# Side-chain edits in a minibinder against a site-specific integrase

The target is a site-specific integrase, or possibly one domain of it.

Target sequence: MPRYKKDWWEKAKQFQEKLISLEEIKQMLPKCRDWQERVCLLLLYYTGARPSEIVLLRVENVRKFRNRIIVQIPTKKGGISRTIFLPLNELTKEIIDHLNRNPEEPLMPRIKHPWNIRDMVYRASENKYTAYFFRHNRISKLANKGYDIYTLKHFKGAKTITSVEPYIVLAGQDLRKLAKDLD

Starting binder sequence: SEVTHFEVLEIYPTLRRLMEKYGVTPEQVYKFEGADPDDLLEKLVREFRESPFDTPEAFLENVIKKLLQ

Here is the predicted structure of the unmutated complex.
């Protein structure tokens, strides 16, 4: 039997998956080549949207409202469109800095394909992350905060709860925090 | 079982290198695999798990060579 594959399985099984910290995002932003890559990275991190959805964003899909950034995530076949509210702060402000353009124009004209996003993330993270992990990271963080399965389904743009169930199971593994609410 | 970030990082750099070596685009790979562009890497990890190949490189080289036939 293949020795590498057996070792690979053992490493994967023992791997303790570390989520992406905000500090790591701050370290990646200076490694982006231009404003489009920075905006793309921020959107990927905060919305957890599919790369195929992010490449479809137009200027009109993003706007400032009070102390929030509103992002209308378009859908592709197999997904559901949704509106996500992002915090507006010194980091996310750049998402709205480039909106004085034709509303129907692509938000990030140079970033046309999901693979462009994957390459950018891999490079900007110095080979530490792929774009694949960002969606997992965001949904895991929300599940860990205790949001219910239907809220996560909507945020994820998923048609069924099946793709969300693993996140809820993992988030519930530590039942000790429930004690305070079992009265 | 869920695909881990470790597994994706073992597949992705090797796939990129082999695609460059053989002049293959990501679009060609996910069309050959019948994969959604967003899910290609997860699908390849799952296929590698079930394959007879010892390493990600051997598995992915086989995938690309079949694609080029």
């Amino acid at each position: 039997m293949p020795r590498y594959k057996k070792d690979w399985w053992e490493k994967a099984k023992q791997f303790q998956e570390k989520l992406i910290s905000l500090e790591e995002i701050k370290q990646m932003l200076p490694k982006c080549r231009d404003w489009q890559e920075r905006v793309c990275l921020l959107l990927l991190y905060y919305t957890g949207a599919r790369p195929s959805e992010i490449v479809l964003l137009r200027v009109e899909n993003v706007r400032k409202f009070r102390n929030r950034i509103i992002v209308q995530i378009p859908t592709k076949k197999g997904g559901i469109s949704r509106t996500i509210f992002l915090p507006l702060n010194e980091l996310t402000k750049e998402i709205i800095d480039h909106l004085n353009r034709n509303p129907e124009e692509p938000l990030m004209p140079r970033i046309k394909h999901p693979w462009n996003i994957r390459d950018m993330v891999y490079r900007a993270s110095e080979n530490k992350y792929t774009a694949y992990f960002f969606r997992h990271n965001r949904i895991s963080k929300l599940a860990n905060k205790g949001y219910d399965i239907y809220t996560l389904k909507h945020f994820k743009g998923a048609k069924t709860i099946t793709s969300v169930e693993p996140y809820i199971v993992l988030a519930g593994q530590d039942l000790r925090k429930l004690a305070k609410d079992l009265d | 079982s869920e695909v881990t970030h470790f597994e994706v990082l073992e597949i992705y750099p090797t796939l990129r290198r082999l695609m460059e070596k053989y002049g293959v685009t990501p679009e060609q790979v996910y069309k050959f695999e019948g994969a959604d562009p967003d899910d290609l890497l997860e699908k390849l990890v799952r296929e590698f798990r079930e394959s007879p190949f010892d390493t990600p490189e051997a598995f992915l080289e086989n995938v690309i060579k079949k694609l080029l036939q």

All structures and outcomes are computed rather than measured, with each effect judged by comparing the scores of predicted interfaces.

## 1. E7Q and L9K

With E7Q and L9K in helix 1, predicted binding is greatly reduced relative to the starting design, which remains the parent. Binder E7 originally rests against target W8 and A12, and L9 against target Y122 and K128. The variant cannot be placed reliably. A lysine beside target K128 may bring repulsion, but either edit could be responsible.

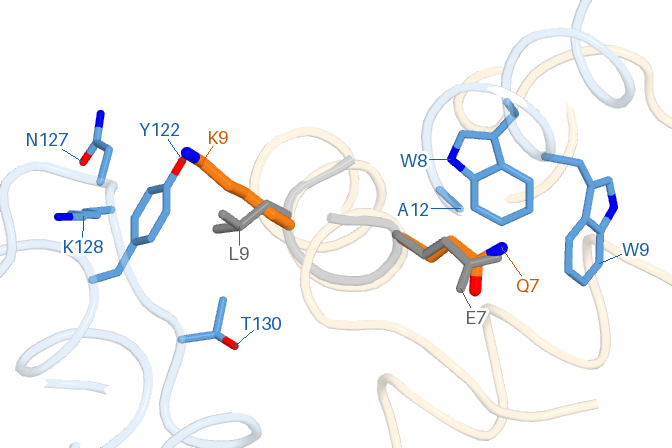
E7Q and L9K near target W8, A12, Y122 and K128, with old side chains gray, new ones orange and target residues blue. Here and below, any dashes link polar atoms that lie close in one sampled model; only those that persist from model to model count as bonds in the text.

## 2. L40N and F48W

The helix 3 pair L40N and F48W is far inferior by the score. In the parent, L40 only grazes target W115, whereas F48 lies against target Y4, K5 and W8, with a backbone hydrogen bond to K5. No dependable complex emerges. Tryptophan may be too bulky here, or asparagine may destabilize the helix.

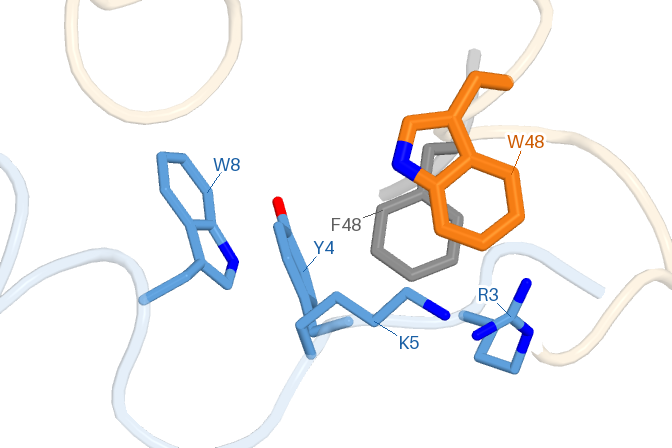
F48W beside target Y4, K5 and W8.

## 3. E2Q and P52K

Two loop edits, E2Q and P52K, improve predicted binding and are carried forward. Binder E2 leans on target P166, while Q2 only brushes target H136, P166 and Y167. Binder position 52 has marginal contact with target K5 before and after. Both edits make the binder less negative, but the contacts do not explain the gain.

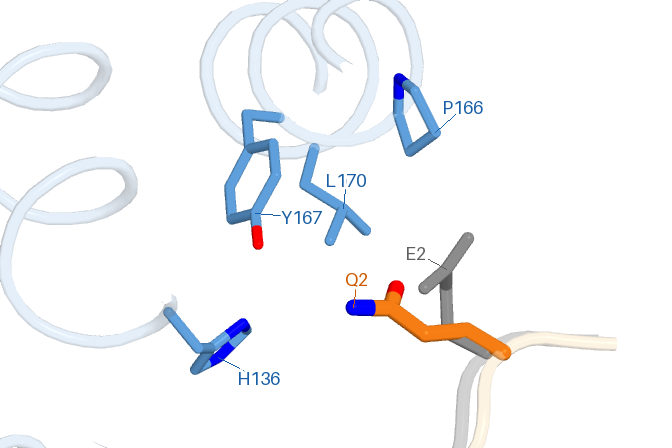
E2Q near target H136, P166 and Y167.

## 4. R49M and T55E

Combining R49M in helix 3 with T55E in the following loop sharply reduces predicted binding. The parent's R49 lies against target W9 and its T55 against target Y4; the variant's placement is uncertain. Arginine and threonine may suit these aromatic neighbours better, though their contributions cannot be separated.

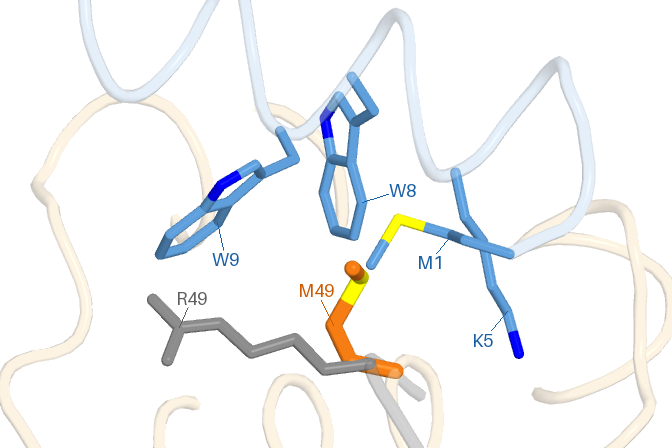
R49M beside target W8 and W9.

## 5. Y12W

On its own, Y12W in helix 1 is far inferior by the score. Both rings contact target W115, R118, Y122 and T130, but only tyrosine hydrogen-bonds to target D119. Binder H5 also switches hydrogen-bond partners, and P37 loses its packing against target P114. Removing the hydroxyl may be costly in this parent, as may these wider adjustments.

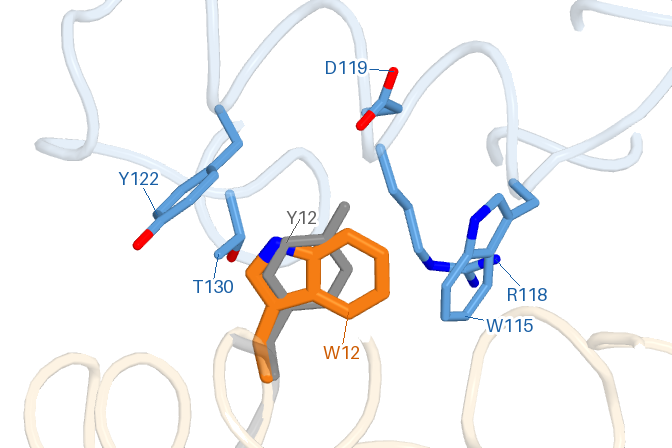
Y12W among target W115, R118, D119, Y122 and T130.

## 6. D54L

The loop edit D54L reduces predicted binding. Binder D54 skims target P2, Y4 and K5, whereas leucine settles against P2. That closer contact does not translate into a gain, perhaps because aspartate better suits the loop's shape or its exposure to water.

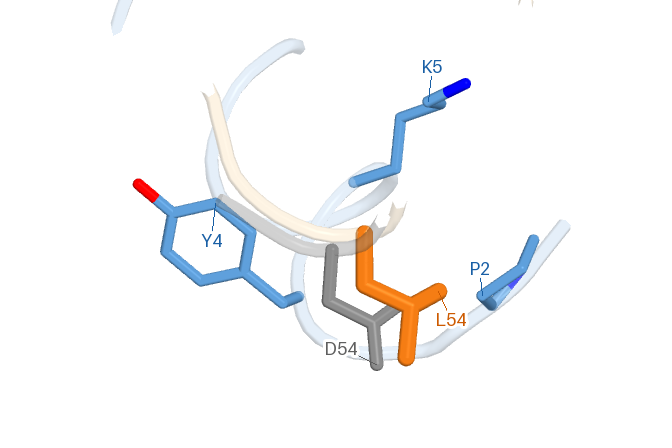
D54L near target P2, Y4 and K5.

## 7. P37D

P37D, in the loop before helix 3, is superior by the score and enters the parent. Proline contacts target P114 and hydrogen-bonds through its backbone to target R118. Aspartate keeps the P114 contact, hydrogen-bonds to target W115 and forms a salt bridge with R118. A carboxylate suits both partners, which probably outweighs the contacts lost between binder H5 and target E17, and binder Y30 and target W115.

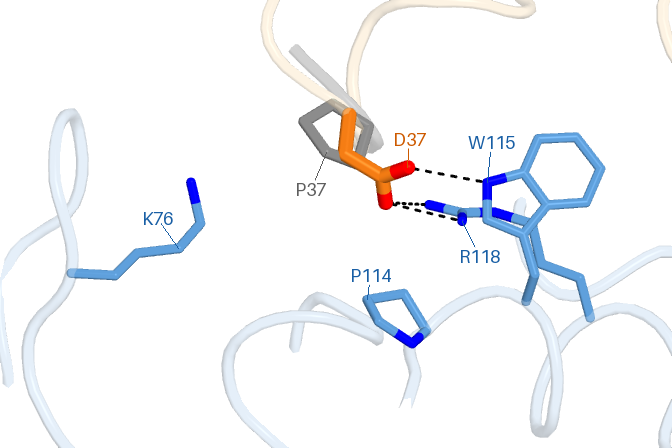
P37D beside target P114, W115 and R118.

## 8. L9V and D38N

When L9V accompanies D38N, predicted binding is greatly reduced. The parent's L9 nestles among target F15, Y122, K128, Y129 and T130. Its loop residue D38 contacts target R50, hydrogen-bonds to S52 and forms a salt bridge with R118. The variant has no trustworthy arrangement; valine's shorter reach and asparagine's lack of charge are both plausible causes.

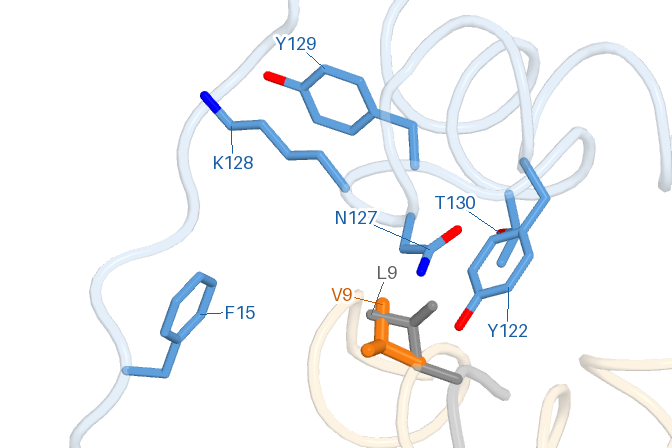
L9V among target F15, Y122, K128, Y129 and T130.

## 9. H5R and L9M

The variant carrying H5R and L9M in helix 1 is far inferior by the score. Binder R5 retains histidine's contacts with target Y129 and F133 and adds F15 and E17. Binder M9 reaches target F133 but keeps only Y122 among leucine's partners, and D37 loses its hydrogen bond to target W115. These losses may outweigh arginine's additions.

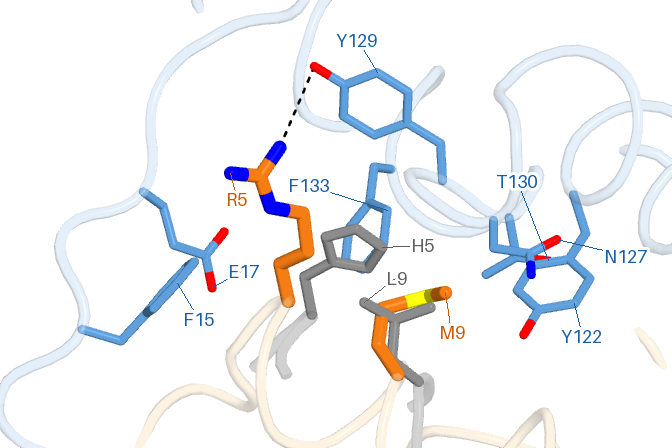
H5R and L9M near target F15, E17, Y122, Y129 and F133.

## 10. V3N and F6W

V3N in the opening loop and F6W in helix 1 together reduce predicted binding severely. Binder V3 makes a backbone hydrogen bond to target Y132, whereas N3 merely grazes target A12. Binder F6 fits against target W8, K11 and A12, but W6 retains only K11. The larger ring may fit poorly, although both positions lose contacts.

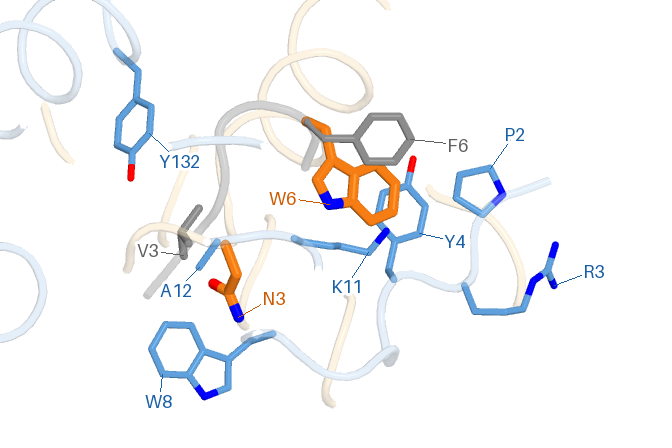
V3N and F6W near target W8, K11, A12 and Y132.

## 11. Y12W and E20K

Pairing Y12W with E20K in helix 1 improves predicted binding, and both edits are kept. Binder W12 retains target W115, R118 and T130, giving up Y122 and the hydrogen bond to D119. Binder position 20 makes no persistent contact in either form. Elsewhere, binder P26 meets target H113, and binder Y30 and E42 gain hydrogen bonds to target W115 and Y132, respectively, while D38 loses its salt bridge to target R118.

Y12W alone is far inferior in variant 5, so its effect appears to depend on context. The difference could reflect E20K, the inherited P37D, or both.

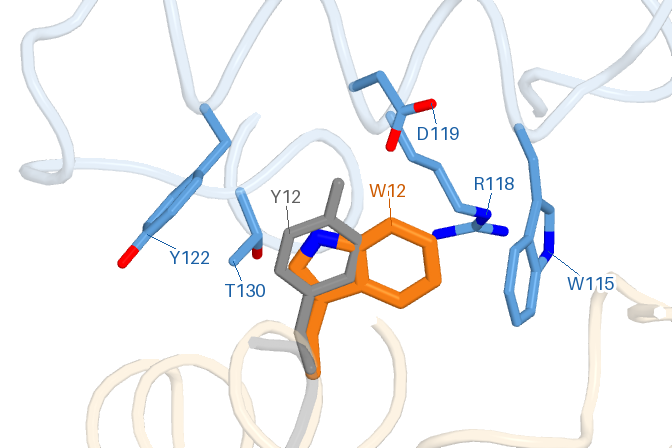
Y12W beside target W115, R118, D119, Y122 and T130.

## 12. R16A and P26Y

R16A in helix 1 with P26Y in helix 2 gives a variant far inferior by the score. The parent's R16 lies along target W115 and forms a salt bridge with D119, while its P26 contacts target H113 and W115. No reliable complex is predicted, possibly because alanine removes the charge pair or tyrosine crowds the site.

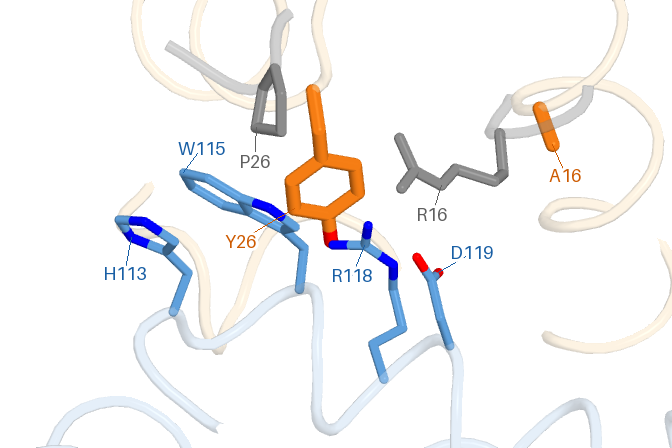
R16A and P26Y near target H113, W115 and D119.

## 13. L41E and P56M

With L41E in helix 3 and P56M in helix 4, predicted binding is greatly reduced. Binder L41 scarcely reaches target R118, whereas E41 forms a salt bridge with it and contacts target Y132. Binder position 56 exchanges target Y4 for W8. The whole binder shifts, however, and its P13, Y30 and D37 lose interactions with target Y122, W115 and P114, respectively. That displacement may cost more than the new contacts supply.

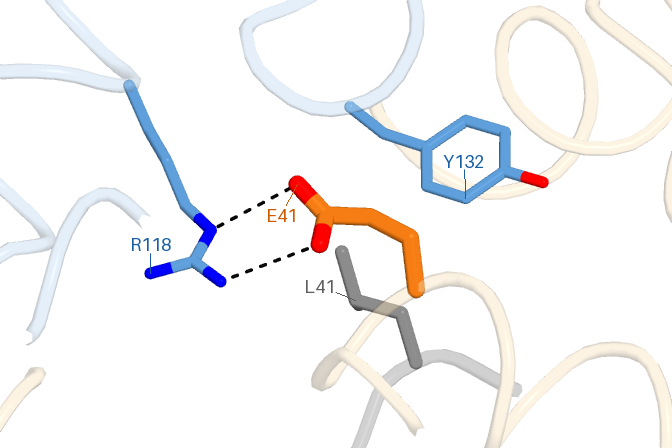
L41E beside target R118 and Y132.

## 14. P13R

The single edit P13R in helix 1 is far inferior by the score. Both side chains rest on target Y122, so the local contact offers no explanation. Farther away, binder R16 and Y30 lose interactions with target W115, and P26 leaves target H113. Proline may shape the helix in a way that supports these contacts.

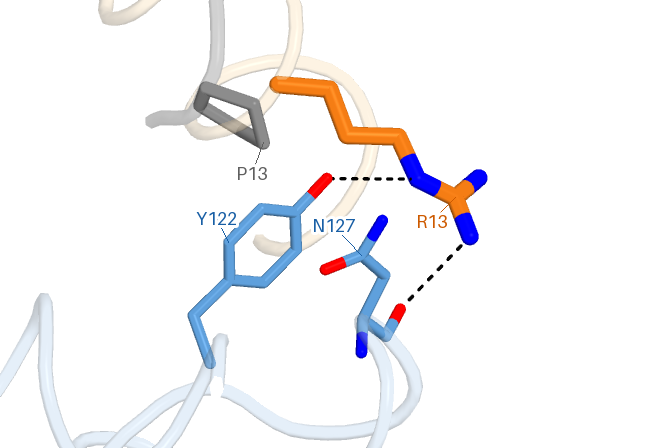
P13R near target Y122 and N127.

## 15. S1A and E7Y

S1A at the amino terminus and E7Y in helix 1 strongly reduce predicted binding. In the parent, S1 lightly touches target W9 and E7 sits against target W8. The variant cannot be positioned with confidence. Together with variant 1, this suggests a preference for glutamate at binder position 7, though neither variant isolates it.

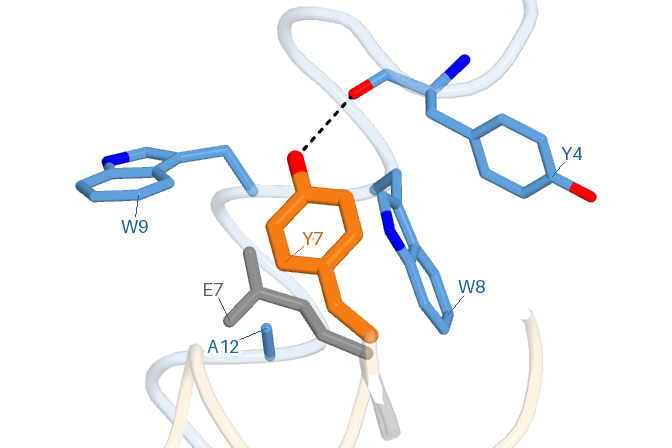
E7Y near target Y4, W8, W9 and A12.

## The resulting design and the target's preferences

The best design is variant 11, which carries E2Q, Y12W, E20K, P37D and P52K and is far superior to the start by the score.

Final binder sequence: SQVTHFEVLEIWPTLRRLMKKYGVTPEQVYKFEGADDDDLLEKLVREFRESKFDTPEAFLENVIKKLLQ

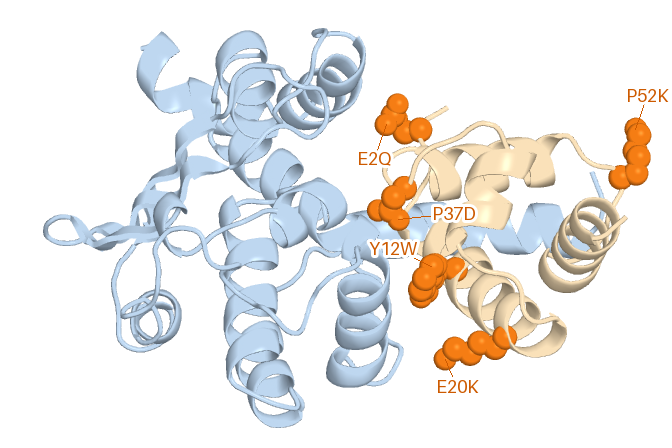
The final complex, with the target pale blue, the binder pale orange and side chains that differ from the start as orange spheres.

The predictions favor close hydrophobic packing against the target's aromatic residues. Binder F6 and F48 cover target W8, V8 meets target Y132, and L9 and P13 meet target Y122. Binder W12, L15, M19 and P26 gather around target W115, although tryptophan at position 12 is favored only in the design that also has D37 and K20.

Around this packing, they favor complementary polar groups: binder R16 opposite target D119, D38 beside target R50 and S52, and D37 beside target W115 and R118. Aspartate at position 37 has the clearest support, since it improves predicted binding as a single edit.

The predictions disfavor arginine at binder position 13 and leucine at 54. Paired edits suggest, less firmly, avoiding tryptophan at 6 and 48, replacement of E7 or L9, and loss of charge at 16 or 38. Overall, they favor side chains that match nearby target chemistry while keeping the binder seated around target W115.